The target is linear gramicidin dehydrogenase LgrE from Oligella.

Target sequence: MYFPWKQFSAKNLRIHAIEYPGHGSRIQEALLSSPVELIEDIANNIIKHHQPNEHIALFGHSLGGGLVPYIAEKLQSLKPELSICLLIISGRGAFATSNSIADAQQINNDASLLHFLEKYEGIPNALLNHQEALDFFLPIIRNDVLLNSSLLSFTTKPKSTDIPLLVFAGRQDKNTSNQNLEAWHICSHQWLGVFFFEGGHFYLNEPSNIHAILSLIKKHLGSYQPTSNEHSI

Starting minibinder sequence: MSDKPIRILEIPYPSILKILEGMLEAIDLMKANPGIPQSEQDEVMNFYRRFIGKQDISEEELDYFYELLEKIRQ

In silico complex, binder last:
Amino acid sequence: MYFPWKQFSAKNLRIHAIEYPGHGSRIQEALLSSPVELIEDIANNIIKHHQPNEHIALFGHSLGGGLVPYIAEKLQSLKPELSICLLIISGRGAFATSNSIADAQQINNDASLLHFLEKYEGIPNALLNHQEALDFFLPIIRNDVLLNSSLLSFTTKPKSTDIPLLVFAGRQDKNTSNQNLEAWHICSHQWLGVFFFEGGHFYLNEPSNIHAILSLIKKHLGSYQPTSNEHSI
Amino acid sequence: MSDKPIRILEIPYPSILKILEGMLEAIDLMKANPGIPQSEQDEVMNFYRRFIGKQDISEEELDYFYELLEKIRQ
């Protein structure tokens, strides 16, 4: 998904995709089915590879977007000296209402999973025409859909942070509304607002949008003023 | 820009869908365009088979493959 973004790295701005167990170069690892375990894995990965003189911005889309506030909270708990300068949530409403929760019955076979995906997220026609690739993909996406539903069922919200928070969405994304996107404001005392781009749930993959997204991110990073103590009294 | 380096950490979903879409688009383009060098076609098919077979693929190999997919799309 994010490989076009890597080519936009610059001298003082590097872009790195975090890989989940069972995804990308970690394809041999077992999929994680718990949001708590996934949050811990990602946070530990970030800490393991962090360079001491770097500021971090966290960007997450869809399931990844829902994880951003929890990952930020986990990082601040595990390594308070980490400089997290920006949080970016893309394509996902805050704590997404219980009526959008998929259950295992809705996706317990390939046909019902495909129906769910066509209704809510869409599937590329290229994938539908390649049965071997589809057979590989469906178990992975089924796990990701169940993870997202488990995350939506979380009863404990993360504490509000002082890290600036920015929200993006596709204007035609049926999975989000202005109301549920704006609800993210409760997660940060430095609410930067919601910004829309033309497109659906995968608006961020369109080349014209990628330039606009990165320009907006760079604008807010340019105004970043790190404090000597994130909770100074 | 700031004097200190800033690293954007992407927490992707669904990253698996995008790479798979890219592989399948490249395969379809190779079928439609016999002018694509055979060496590039072989590289795409080798990565595709390794990927769906869950074979060990390093982060550097994955980065090279992303660049290869973009080259073929042009």

Every structure and binding outcome described here is computed rather than measured.

The first mutant, p.Asp56Ala, is computed to be favorable and becomes the current lead. Asp56, in a binder loop, rests against target Gln28, whereas alanine only grazes target Ser25 and Ile27. Nearby, the salt bridge to target Lys6 passes from binder Asp63 to Glu59. Removing a carboxylate that has no charged partner may help, although the contacts give no clear explanation.

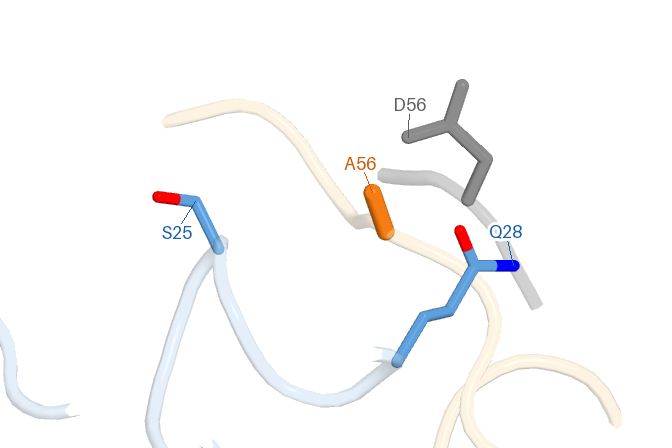
The p.Asp56Ala swap, with the old side chain in gray, the new one in orange, and target Ser25 and Gln28 in blue. Each close-up shows one of several predicted models, with close polar atoms joined by dashes; the description keeps to bonds found in a majority of the models.

Adding p.Tyr48His to this lead brings a large predicted loss. Tyr48, in the binder's second helix, only brushes target Glu132 and Ala133, yet with histidine the binder cannot be placed reliably. Such light contacts do not account for the effect; the larger ring may support the binder's own fold.

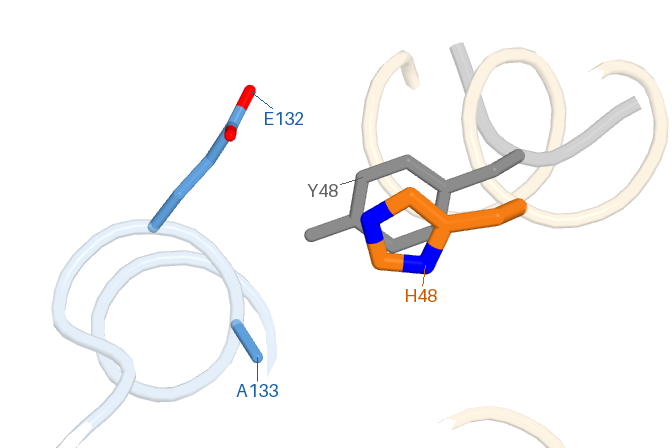
The p.Tyr48His swap beside target Glu132 and Ala133.

With p.Lys54Ser, predicted binding is reduced. The binder's loop lysine lies against target Ile27 and Phe136 while its backbone hydrogen-bonds to target Gln28. Serine keeps that bond but loses both packing contacts, which suggests that lysine is useful here for its long hydrocarbon stem.

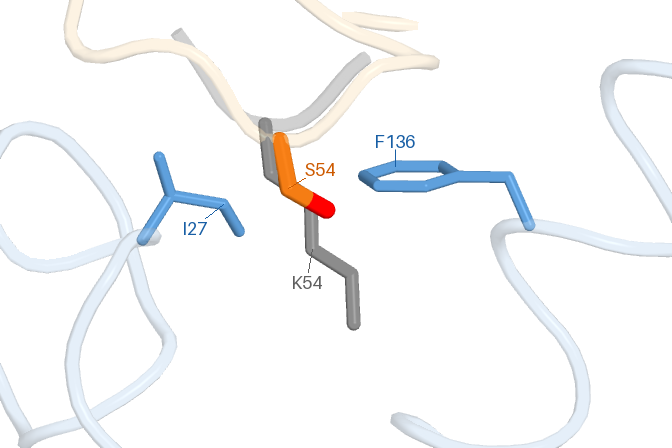
The p.Lys54Ser swap with target Ile27 and Phe136.

The mutant p.Pro5Lys leaves predicted binding essentially unchanged and is not carried forward. Just ahead of the binder's strand, lysine gives up proline's contact with target Glu54 but preserves the backbone hydrogen bond to target His55. The main chain seems to matter more here than the side chain.

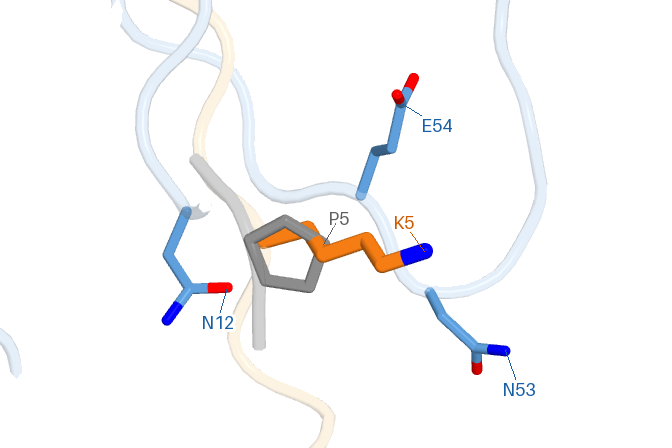
The p.Pro5Lys swap near target Asn12, Asn53 and Glu54.

The swap p.Glu59Asp is computed to be neutral, so the lead stands. Glu59, in the binder's third helix, touches target Phe3 and forms a salt bridge with target Lys6. The shorter aspartate loses both interactions and sits near the like charge of target Glu19. The bridge thus appears to be worth little, as is common for ion pairs that compete with water.

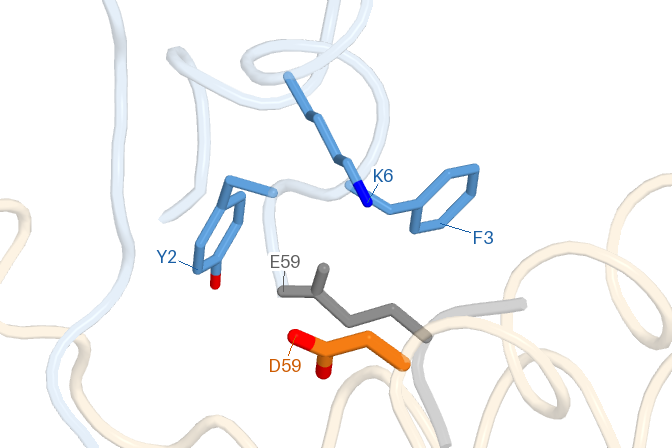
The p.Glu59Asp swap with target Tyr2, Phe3 and Lys6.

For p.Glu10Phe, there is no clear predicted gain or loss, and glutamate stays. Both residues pair the binder's strand with the backbone of target His16 and Ile18 and touch target Ala17. The ring also reaches target Phe3, Trp5, Ile15 and Phe59. However, binder Tyr13, Pro14 and Ile16 each lose a contact, which may offset the added hydrophobic packing.

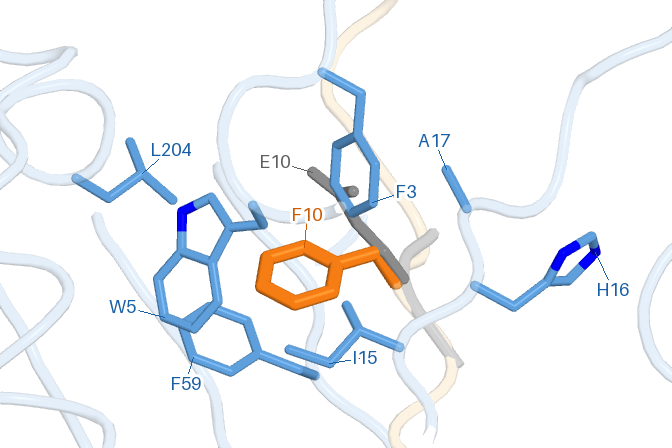
The p.Glu10Phe swap among target Phe3, Trp5, Ile15, Ala17 and Phe59.

The p.Leu17Pro mutant is expected to bind about as well as the current lead, which it does not replace. Leucine, early in the binder's first helix, contacts target Pro124 and Phe137, and proline retains only Phe137. Proline usually disrupts helices, but a first turn can often accommodate it, which may explain the tolerance.

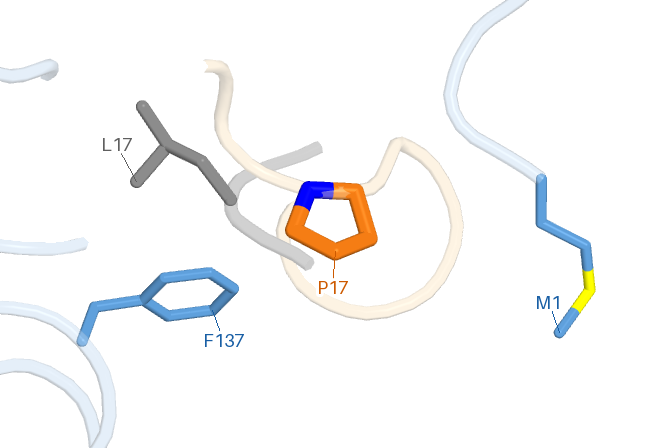
The p.Leu17Pro swap near target Met1 and Phe137, with the old binder laid onto the new pose.

With p.Arg7Ser, the modelled interface holds steady, and the swap is set aside. Arginine, on the binder's strand, forms a salt bridge with target Glu54 but also lies close to the positive charge of target Arg14. Serine hydrogen-bonds to both and keeps the backbone pairing with target His55 and Ala57. An attraction and a repulsion disappear together, perhaps cancelling out.

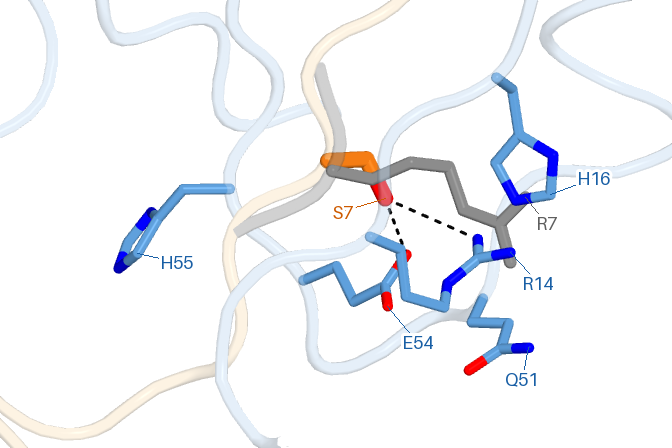
The p.Arg7Ser swap with target Arg14, His16, Glu54 and His55.

The swap p.Tyr66Phe yields a predicted gain and joins Ala56 in the current lead. Tyrosine, in the binder's third helix, has no consistent target partner in the preceding lead, whereas phenylalanine settles against target Met1 and Tyr2. Without the hydroxyl, the ring is probably easier to bury. Elsewhere, binder Ser15 gains a hydrogen bond to target Glu19.

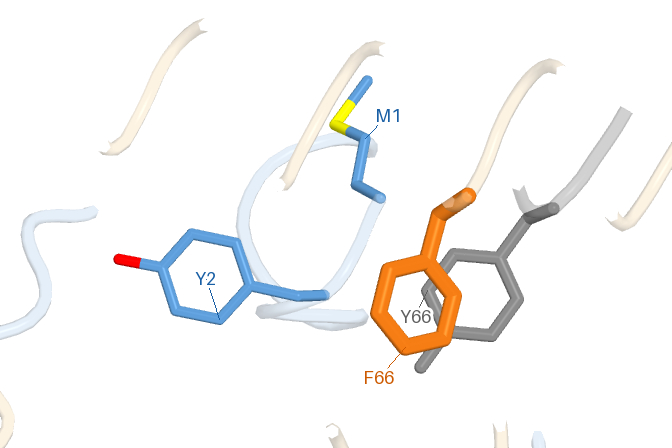
The p.Tyr66Phe swap beside target Met1 and Tyr2.

On this background, p.Glu10Ile leaves predicted binding about the same and is not retained. Binder Glu10 now makes only glancing contact with the target. Isoleucine restores backbone bonds to target His16 and Ile18 and nestles among target Phe3, Trp5, Ile15 and Phe59. As with phenylalanine, extra nonpolar contact at this strand position brings no evident benefit.

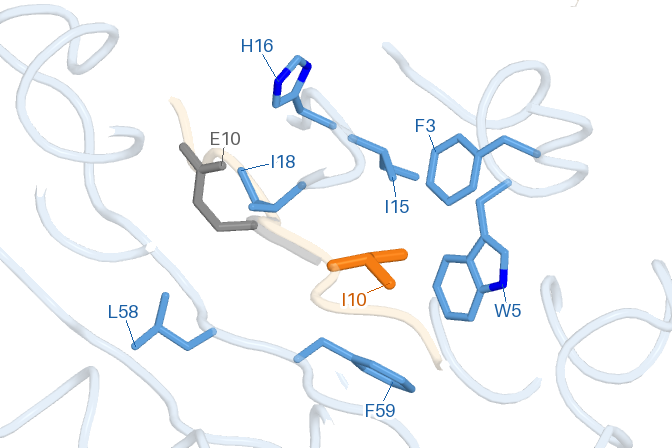
The p.Glu10Ile swap among target Phe3, Trp5, Ile15, His16, Ile18 and Phe59.

The p.Arg49Met mutant is expected to be a weaker binder. Arginine, in the binder's second helix, forms a salt bridge with target Glu132, while the uncharged methionine finds no lasting partner. Binder Lys18 and Glu59 also lose touch with target Tyr2. Unlike the bridge to target Lys6, this ion pair appears to contribute.

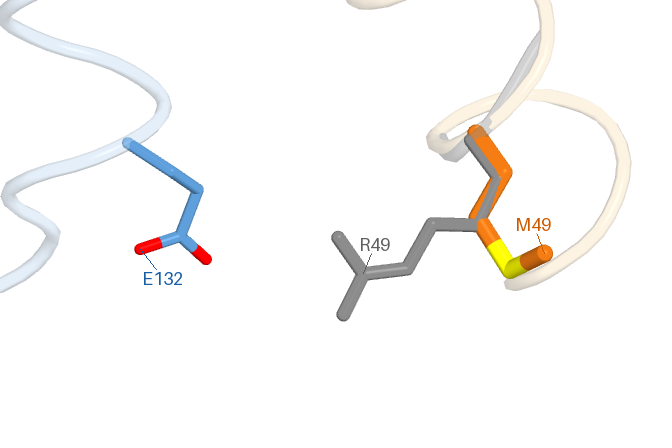
The p.Arg49Met swap with target Glu132.

With p.Ile52Asn, the modelled interface deteriorates sharply. Isoleucine, also in the binder's second helix, presses against target Glu132 and Phe136, but asparagine merely skims target Phe136 and Phe137. The binder shifts, and its first helix loses contacts with target Glu19, Pro124 and Phe136. A polar amide is probably a poor substitute for branched hydrocarbon against this aromatic surface.

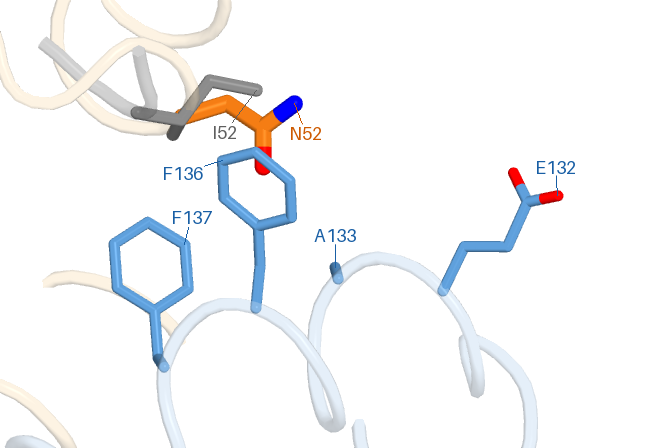
The p.Ile52Asn swap near target Glu132, Ala133, Phe136 and Phe137.

The swap p.Leu20Arg is computed to be strongly unfavorable. Leucine extends from the binder's first helix onto target Phe136 and Phe137, and with arginine no dependable bound arrangement emerges. The likely cause is the cost of forcing a long, charged side chain into a hydrophobic patch.

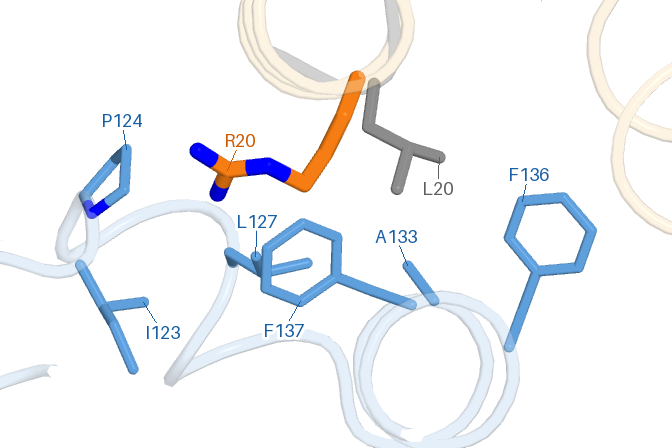
The p.Leu20Arg mutant laid onto the earlier design's pose, with target Pro124, Leu127, Phe136 and Phe137.

For p.Ile52Trp, predicted binding is greatly reduced. Isoleucine's fit against target Glu132 and Phe136 gives way to a complex too uncertain to interpret. Taken with the asparagine mutant, this suggests that binder position 52 needs compact size as well as nonpolar character, and that an indole is too bulky.

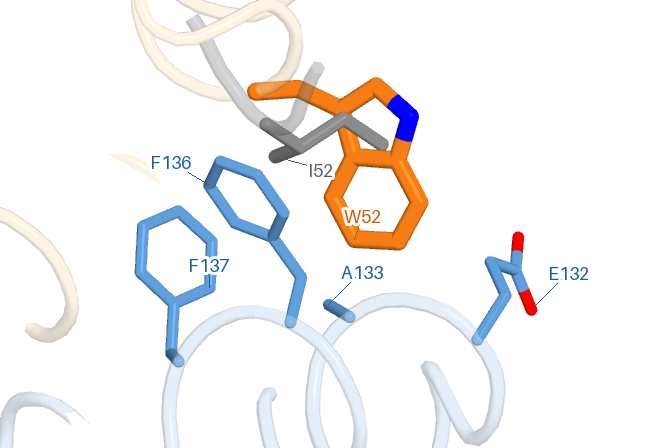
The p.Ile52Trp swap near target Glu132, Ala133, Phe136 and Phe137.

With p.Ile16Thr, the modelled interface improves, and the swap enters the current lead. Isoleucine, near the start of the binder's first helix, touches target His23, Phe136, Phe137 and Ile140. Threonine still contacts His23 and Phe137, and adds hydrogen bonds to target His23 and the backbone of target Gly24. Its hydroxyl and methyl groups plausibly suit this boundary between polar and nonpolar surface. The strand pairing also changes, with binder Arg7 now bonding to the backbone of target Asn12, so the benefit may not be wholly local.

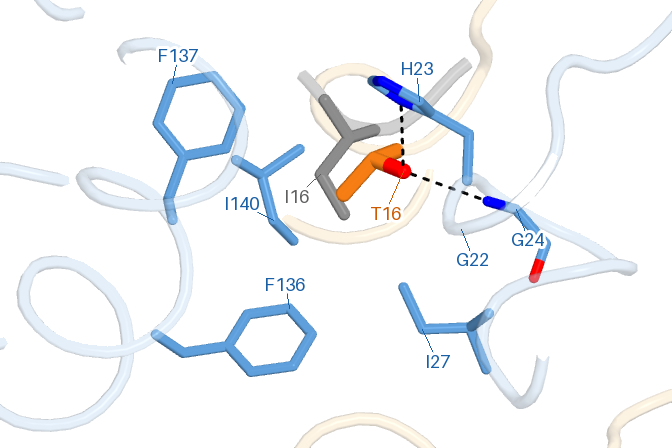
The p.Ile16Thr swap among target His23, Gly24, Phe136, Phe137 and Ile140.

The best design of the series is p.Ile16Thr/p.Asp56Ala/p.Tyr66Phe. Its interface is confidently modelled, and it is expected to be a much stronger binder than the starting design.

Its sequence: MSDKPIRILEIPYPSTLKILEGMLEAIDLMKANPGIPQSEQDEVMNFYRRFIGKQAISEEELDYFFELLEKIRQ

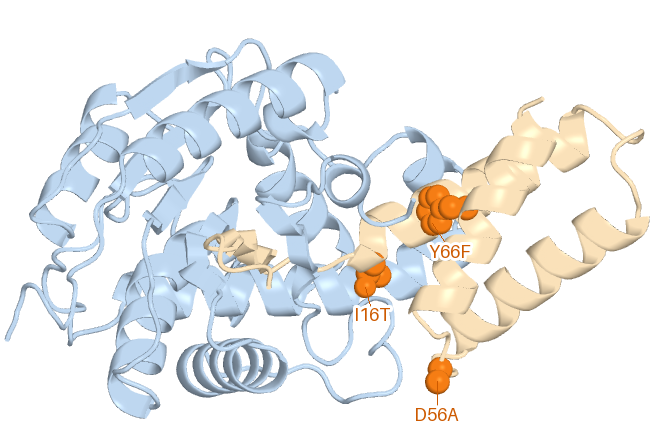
The whole final complex, with the target in pale blue, the binder in pale orange, and the side chains that differ from the start as orange spheres.

Against LgrE, the predictions favor above all a close, nonpolar fit to the target surface around Phe136 and Phe137. The binder supplies this with medium-sized aliphatic side chains at Leu20 and Ile52, supported by the long stem of Lys54. Beside that patch, they favor keeping binder Tyr48 and the positive charge of Arg49, which in the best design engage target Glu132 through a hydrogen bond and a salt bridge, respectively. They also favor a small hydrogen-bonding residue at binder position 16, facing target His23 and Gly24, a small uncharged one at binder position 56, and a plain aromatic ring at binder position 66, against target Met1 and Tyr2.

The binder's strand pairs through its backbone with the target strands around Arg14 to Ile18 and His55 to Phe59. Its register differs by one residue between the starting and best designs, so its individual side-chain contacts deserve caution. The swaps tried at binder positions 5, 7 and 10, like those at 17 and 59, make little predicted difference. What the predictions disfavor in the binder is arginine at 20, a polar or oversized residue at 52, histidine at 48, loss of the charge at 49 and a short side chain at 54.